# Substitutions in a minibinder against a DUF4893 domain-containing protein

The target is a DUF4893 domain-containing protein from an Alphaproteobacteria bacterium.

Target sequence: MRGLLLLFLLFLTPFDAAARPANHDVEDLGAVAGAVLACGAYKPLYQFEEILSRYFANTSANDVEEETLMRRYASSKASTFRVMRRRGDNCGSTVSEFSRSKFFSFELYSDGSLRDPNGKFFYPRGRNGLAKDARKIYPAPRGR

Starting binder sequence: MKEKLKELKEKYKEAFRKGDPNALRDLLRDLRLILKDPDFKFTERRLRLIKYSQDPEQKDVYIDEFFERIIEELEE

Co-folded model of the target and the binder:
Amino acid sequence: MRGLLLLFLLFLTPFDAAARPANHDVEDLGAVAGAVLACGAYKPLYQFEEILSRYFANTSANDVEEETLMRRYASSKASTFRVMRRRGDNCGSTVSEFSRSKFFSFELYSDGSLRDPNGKFFYPRGRNGLAKDARKIYPAPRGR
Amino acid sequence: MKEKLKELKEKYKEAFRKGDPNALRDLLRDLRLILKDPDFKFTERRLRLIKYSQDPEQKDVYIDEFFERIIEELEE
Repeated sequence: MRGLLLLFLLFLTPFDAAARPANHDVEDLGAVAGAVLACGAYKPLYQFEEILSRYFANTSANDVEEETLMRRYASSKASTFRVMRRRGDNCGSTVSEFSRSKFFSFELYSDGSLRDPNGKFFYPRGRNGLAKDARKIYPAPRGR
Repeated sequence: MKEKLKELKEKYKEAFRKGDPNALRDLLRDLRLILKDPDFKFTERRLRLIKYSQDPEQKDVYIDEFFERIIEELEE
């Protein structure tokens, strides 16, 4: 069973590409953000959205694609927020699960560059390196 | 510069509370004049998060966070 599962995962790499409508992943991120917003966790949500909006910018081919991703994200977030605001429960687990998002493990630099947990960089469009004077914004420097 | 940014923050928090439809545009203009940053598009993207906020309390917190980050980055 494990060997078959591993072989299946190797052959499913093109499946991810074939089942990759940006809307699915983007809508899921929006829904999580809307739930977190309903719980009032504004500061961690701000950090998450700074990183995510930069990720959309650095992985999109142009401003139109970037704006499209942001609009779909915001729509899903608003929709989920409206629903979850009335319920108002499970905030402890919602915020805890949110804090485990891979985007909190990204580094964000002052030149707009991102670095994922594996060390891969995502530069602003038209760049292929980190600026010499770039400073790390996230994770924030210790001490305040 | 820090004092100018703090004054700008207080000015635009009130404009956002009043629902001024030009507040974001005018803030970007004023920031561009103060910062004179060749990479100002990064600052613009950070500020656009307020545009996608539909909750007034979120907008208020996001304005505070934006300015706090910018001031910290200028001071080191």

All structures and effects on binding here are computed, not measured, and reflect how a structure prediction model judges each interface.

## 1. p.Phe42Trp

The starting design is the first template. Its Phe42, in helix 3, rests against target Arg54, Ser110, Gly112 and Ile137. Tryptophan here is predicted to be strongly deleterious. The model cannot place the variant reliably, perhaps because the larger ring does not fit.

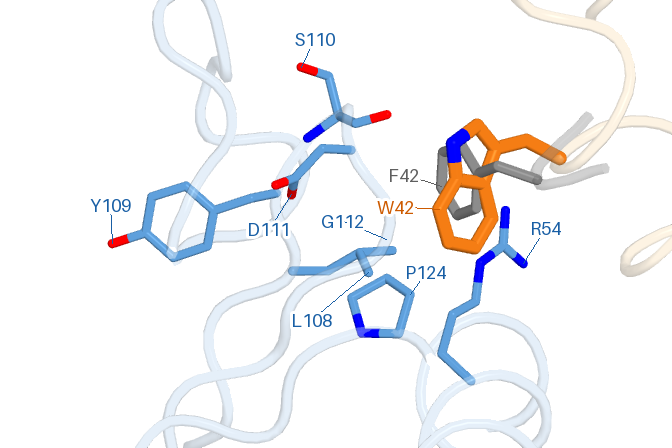
Close-up of p.Phe42Trp near target Arg54, Ser110 and Gly112, with the old side chain gray, the new one orange and target residues blue. These views use one predicted model apiece and draw its polar contacts as dashes; only those that persist from model to model count as bonds in the text.

## 2. p.Tyr52Asp

Binder Tyr52, also in helix 3, hydrogen-bonds to target Glu67 and lies against Met70 and Ala74. The substitution is predicted to be strongly deleterious, leaving no trustworthy complex. Aspartate probably both forfeits the ring's packing and brings negative charge toward Glu67.

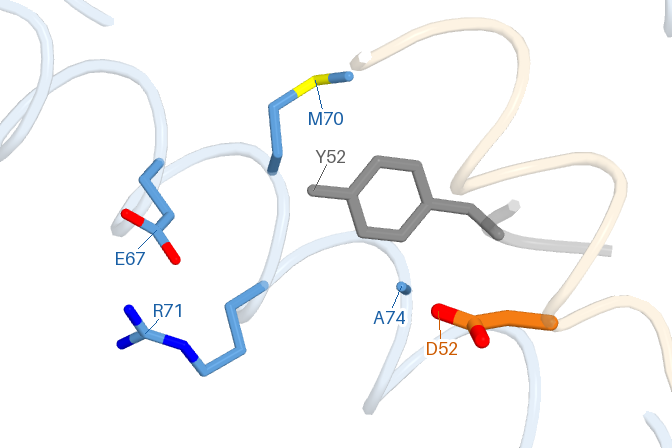
Binder p.Tyr52Asp with target Glu67, Met70 and Ala74.

## 3. p.Arg45Pro

From helix 3, binder Arg45 forms salt bridges with target Asp63 and Glu66 and packs against Ala57 and Glu66, despite nearby Arg54 and Arg125. Proline is predicted to be highly deleterious. No dependable binding mode emerges, plausibly because proline removes the charge and also disrupts the helix.

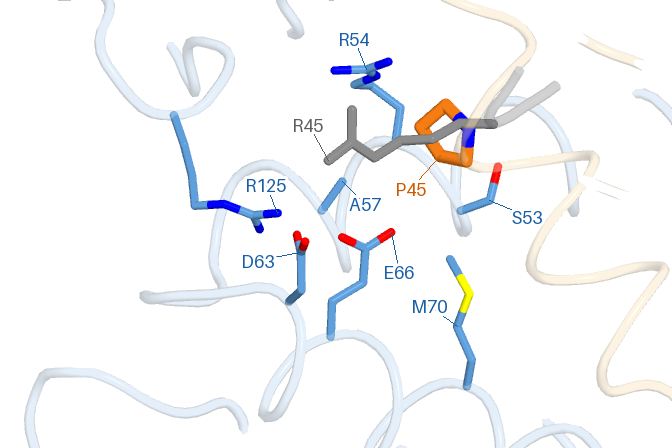
Binder p.Arg45Pro with target Ala57, Asp63 and Glu66.

## 4. p.Phe42Glu

This trial puts an acid in place of the binder ring beside target Arg54, Ser110, Gly112 and Ile137. It is predicted to be beneficial, and the variant becomes the template.

Glu42 makes a salt bridge and a backbone hydrogen bond with target Arg54, and packs against Asp111 and Gly112. Nearby, binder Arg69 replaces Arg46 as the partner of target Glu50. The likely gain is that Arg54 now meets an opposite charge.

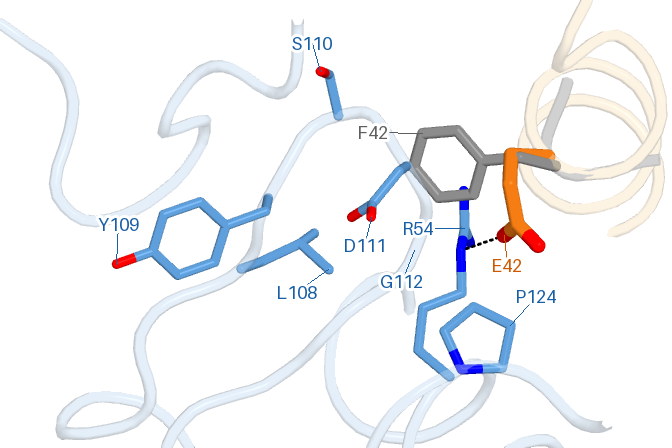
Binder p.Phe42Glu with target Arg54, Asp111 and Gly112.

## 5. p.Phe66Met and p.Arg69Val

In binder helix 4, Phe66 only grazes target Tyr46, while Arg69 pairs with Glu50, packs against Ile137 and hydrogen-bonds to Tyr138. Together the substitutions are predicted to be strongly deleterious, and the binder's placement becomes uncertain. Valine cannot make arginine's polar contacts, but Phe66 may support the binder's fold, so either change could be responsible.

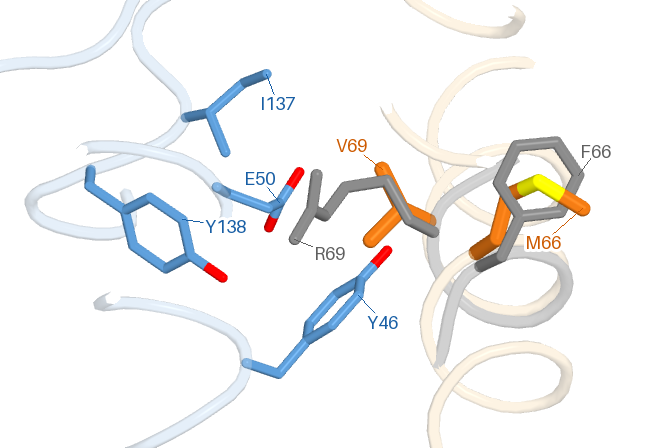
Binder p.Phe66Met and p.Arg69Val, overlaid on the template's pose, with target Tyr46, Glu50, Ile137 and Tyr138.

## 6. p.Asp39Asn

Binder Asp39 sits in a loop and just brushes target Asp111. The amide is predicted to be neutral and is not kept. Asn39 is similarly marginal against target Ser110 and Asp111, suggesting that this charge matters little.

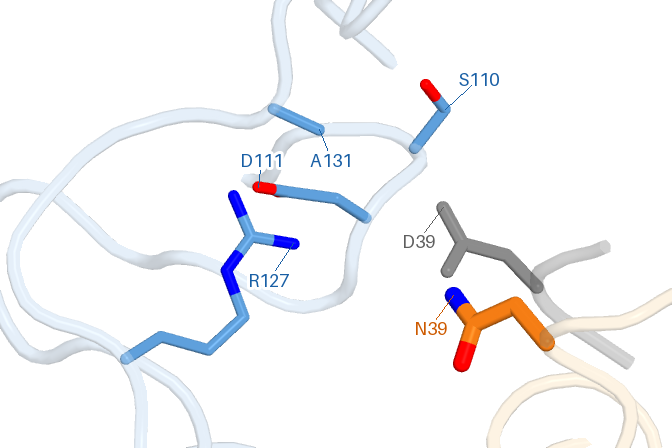
Binder p.Asp39Asn with target Ser110 and Asp111.

## 7. p.Glu42Lys

Here the charge is reversed on binder Glu42, the partner of target Arg54. The reversal is predicted to be severely deleterious. The model finds no convincing arrangement, as one might expect if lysine turns attraction to Arg54 into repulsion.

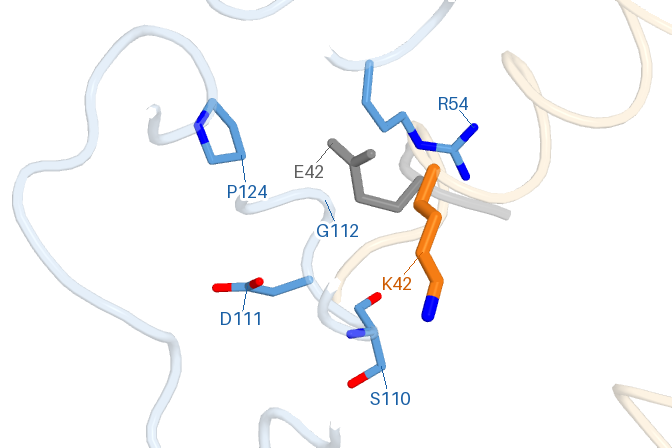
Binder p.Glu42Lys, overlaid on the template's pose, with target Arg54, Asp111 and Gly112.

## 8. p.Lys51Tyr and p.Glu57Tyr

Binder Lys51, in helix 3, forms a salt bridge with target Glu67, and binder Glu57, in helix 4, touches and hydrogen-bonds to target Tyr42. The pair of tyrosines is predicted to be strongly deleterious.

Tyr51 finds no lasting partner, and Tyr57 keeps the packing without the hydrogen bond. Binder Tyr52 also slips off target Met70 and Ala74. This trial alone cannot divide the cost between the substitutions.

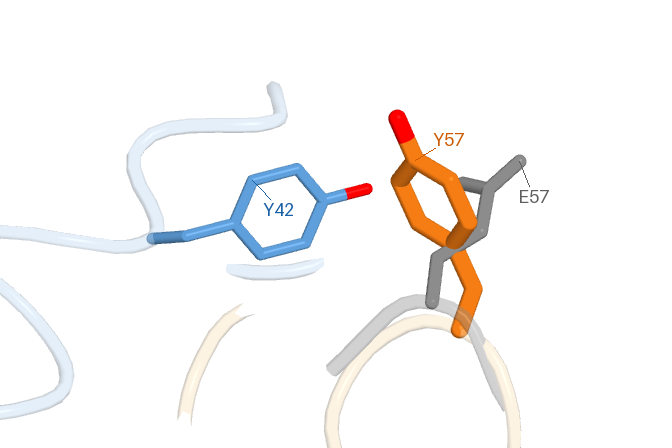
Binder p.Glu57Tyr with target Tyr42.

## 9. p.Glu76Phe

The binder's last residue, Glu76, pairs with target Arg135. Phenylalanine is predicted to be neutral, so the template stands. The ring hardly reaches Arg135, and a salt bridge at a probably mobile terminus seems to be worth little.

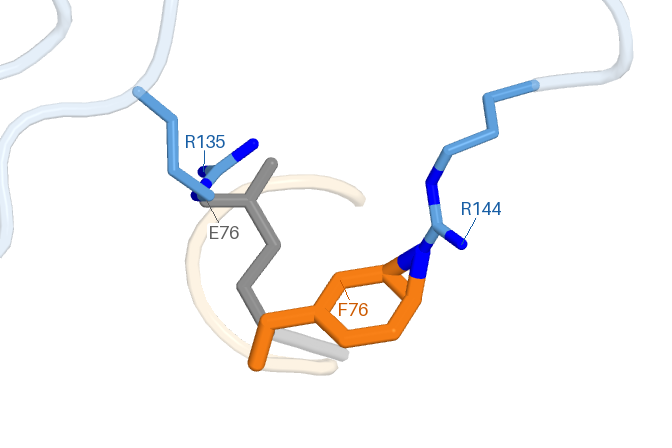
Binder p.Glu76Phe with target Arg135, the old binder overlaid on the new pose.

## 10. p.Glu42Asp and p.Arg69Lys

Both substitutions conserve charge. Binder Glu42 engages target Arg54, Asp111 and Gly112, while binder Arg69 engages Glu50, Ile137 and Tyr138. The combination is predicted to be neutral and is not adopted.

Asp42 retains the salt bridge to Arg54, whereas Lys69 merely leans on Tyr138. Binder Arg46 takes over target Glu50 and binder Arg48 pairs with Glu66, which may offset the losses.

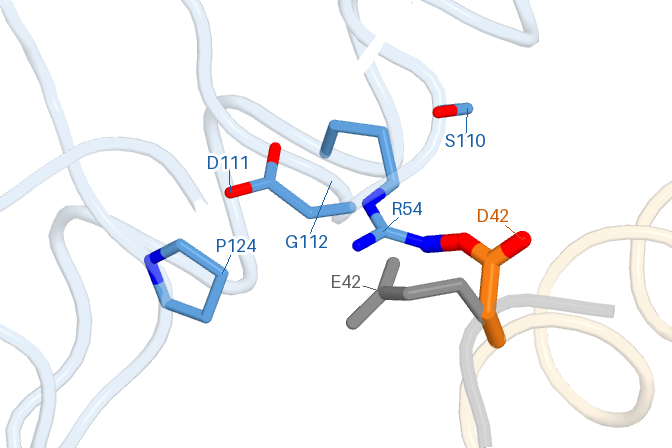
Binder p.Glu42Asp with target Arg54, Asp111 and Gly112.

## 11. p.Tyr62Phe

Binder Tyr62, in helix 4, packs against target Tyr46 and Glu49, hydrogen-bonding to Glu49 and to the backbone of Leu45 and Tyr46. Removing its hydroxyl is predicted to be deleterious. Phe62 still lies against these residues but loses the hydrogen bonds, so the polar tip appears to contribute beyond the ring's packing.

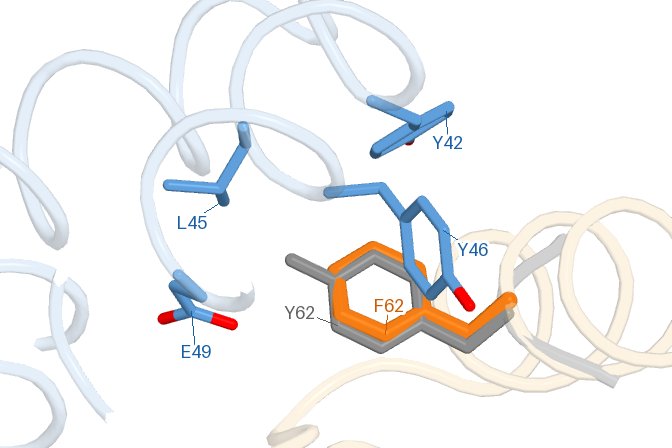
Binder p.Tyr62Phe with target Leu45, Tyr46 and Glu49.

## 12. p.Glu42Leu

A nonpolar side chain replaces binder Glu42, which bridges to target Arg54 and touches Asp111 and Gly112. The effect is predicted to be strongly deleterious. Leu42 only packs against Arg54. As with the original phenylalanine, nonpolar contact seems a poorer match here than an acid.

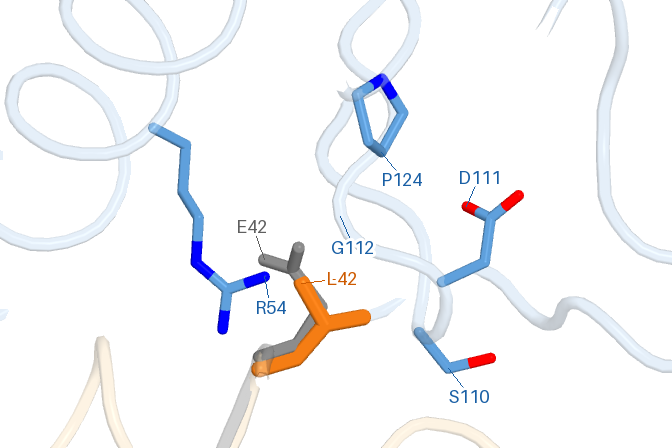
Binder p.Glu42Leu with target Arg54, Asp111 and Gly112.

## 13. p.Arg69Tyr

Binder Arg69, which reaches target Glu50, Ile137 and Tyr138, now changes alone. Tyrosine is predicted to be highly deleterious. It retains only the packing on Ile137. Since lysine was tolerated in trial 10 without bridging to Glu50, a flexible, positive side chain may matter more than that particular bond.

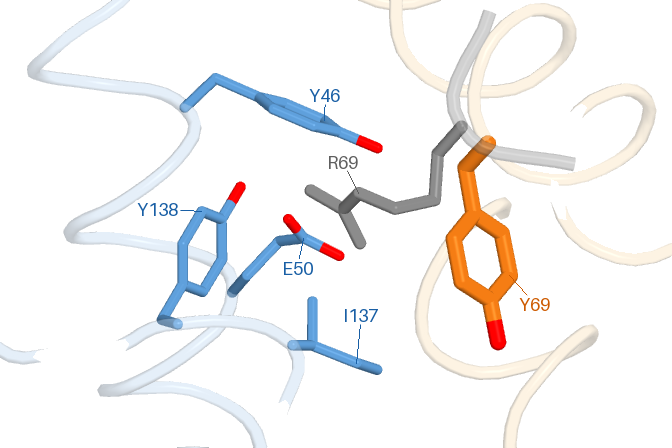
Binder p.Arg69Tyr with target Glu50, Ile137 and Tyr138.

## 14. p.Val61Ala

Binder Val61, in helix 4, sits against target Tyr42. Trimming it is predicted to be deleterious. Ala61 still touches the ring but presumably covers less of it. The fit also loosens elsewhere, with binder Tyr52 leaving target Ala74 and binder Arg69 leaving Ile137.

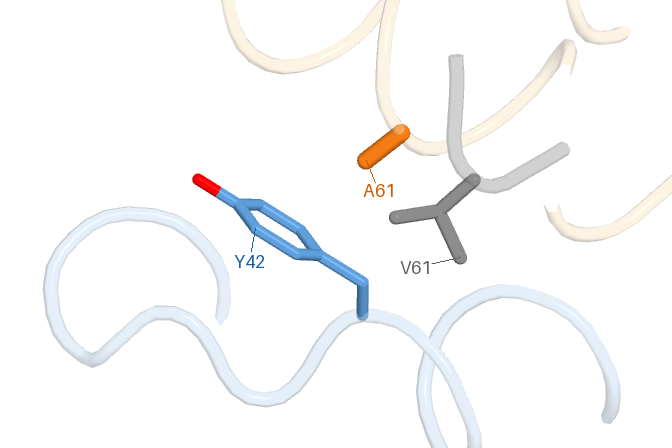
Binder p.Val61Ala with target Tyr42.

## 15. p.Glu42Asp and p.Arg45Lys

Binder Glu42 pairs with target Arg54, and binder Arg45 bridges to Glu66 while packing against Arg54 and Ala57. Shortening both is predicted to be deleterious.

Both salt bridges survive, but the packing at both positions disappears. Asp42 was tolerated in trial 10, which casts suspicion on Lys45, although neither substitution is tested alone.

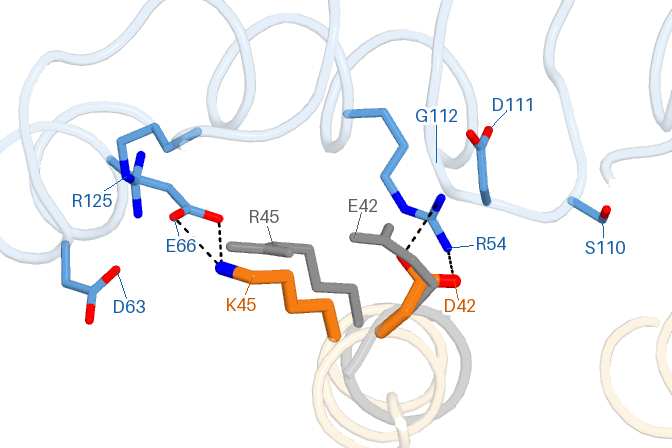
Binder p.Glu42Asp and p.Arg45Lys with target Arg54, Glu66 and Gly112.

## 16. p.Lys51Tyr

This trial isolates the replacement of binder Lys51, the partner of target Glu67. On its own it is predicted to be strongly deleterious.

Tyr51 again makes no persistent contact. Binder Leu49 comes off target Tyr46 and Glu50, and binder Tyr52 off Ala74, suggesting that the lysine helps seat helix 3. This substitution could explain trial 8, leaving the effect of p.Glu57Tyr unknown.

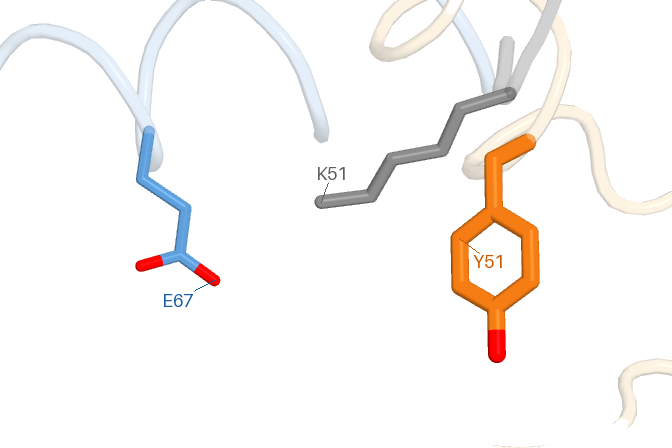
Binder p.Lys51Tyr with target Glu67.

## 17. p.Asp55Thr

Binder Asp55, in the loop between helices 3 and 4, lies against target Leu37 and Phe81. Threonine is predicted to be beneficial and joins Glu42 in the template.

Thr55 keeps the contact with Phe81, and an uncharged, partly nonpolar side chain probably suits that ring better. Binder Arg48 also gains bonds to target Ser53 and Glu66, though other polar contacts lapse, so the cause is uncertain.

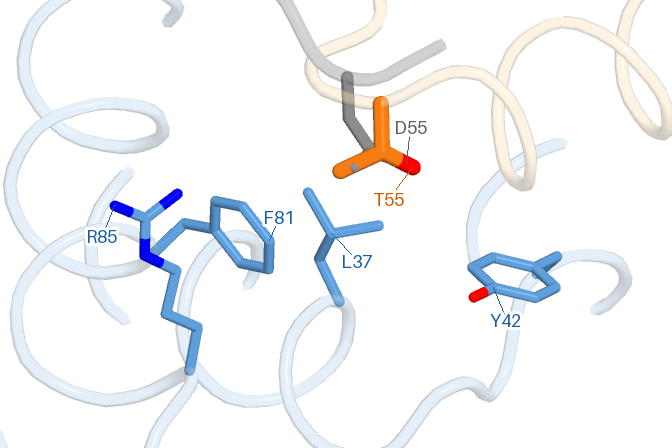
Binder p.Asp55Thr with target Leu37 and Phe81.

## 18. p.Leu28Glu and p.Glu65Phe

Binder Leu28, in helix 2, makes no consistent contact with the target. Binder Glu65, in helix 4, packs against target Lys43 and Tyr46 and forms a salt bridge with Lys43. The pair is predicted to be beneficial, and both substitutions enter the template.

Glu28 likewise stays clear of the target. Phe65 trades the salt bridge for packing across target Tyr42, Lys43 and Tyr46, where aromatic rings and lysine's aliphatic stem should welcome it. That is a plausible explanation, but an indirect contribution from Glu28 cannot be excluded.

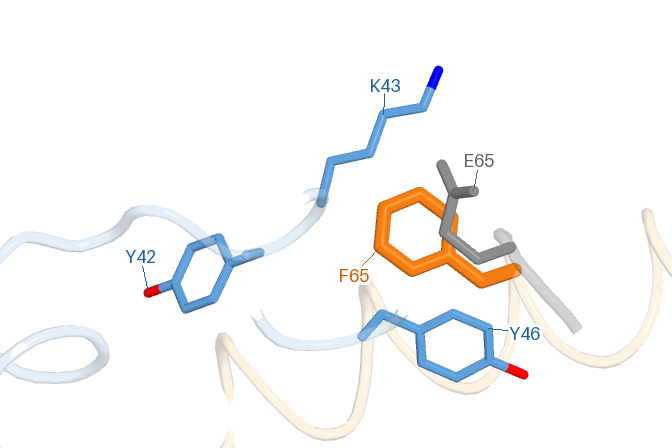
Binder p.Glu65Phe with target Tyr42, Lys43 and Tyr46.

## 19. p.Arg48Ala

Binder Arg48, in helix 3, bridges to target Glu66 and Glu67 and touches Met70. Alanine is predicted to be neutral, and the template keeps its arginine. Ala48 makes none of these contacts, so they seem dispensable, perhaps because binder Arg45 and Lys51 already serve the same glutamates.

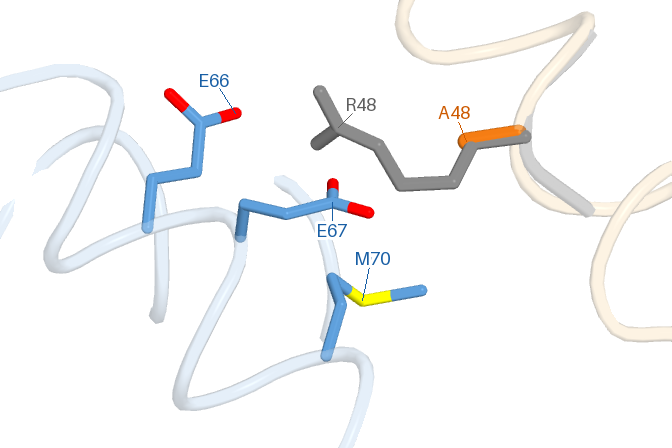
Binder p.Arg48Ala with target Glu66, Glu67 and Met70.

## The resulting design

The best design is the template from trial 18, carrying p.Leu28Glu, p.Phe42Glu, p.Asp55Thr and p.Glu65Phe. Its interface is modelled with confidence and is predicted to be far better than the starting one.

Final binder sequence: MKEKLKELKEKYKEAFRKGDPNALRDLERDLRLILKDPDFKETERRLRLIKYSQTPEQKDVYIDFFFERIIEELEE

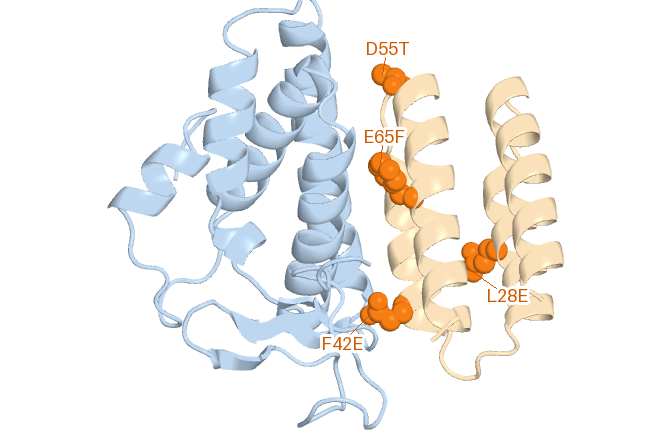
The final complex, with the target pale blue, the binder pale orange and side chains that differ from the start as orange spheres.

## What the target wants

Along binder helix 3, the predictions favor matched charges: an acid at 42 facing target Arg54, arginine at 45 facing Glu66, and lysine at 51 facing Glu67. They also favor keeping Tyr52 over target Met70 and Ala74, and threonine over aspartate in the following loop, beside target Phe81.

Along binder helix 4, they favor covering target Tyr42 and Tyr46, using valine at 61, tyrosine with its hydroxyl at 62, and probably phenylalanine at 65. Position 69, near target Glu50 and Tyr138, appears to need a long basic side chain.

They disfavor tryptophan, leucine or lysine at binder position 42, proline at 45, tyrosine at 51 or 69, and aspartate at 52. Binder positions 39, 48 and 76 tolerate the substitutions tried, even though the latter two give up salt bridges, so a contact seen in a model is not necessarily one the interface depends on.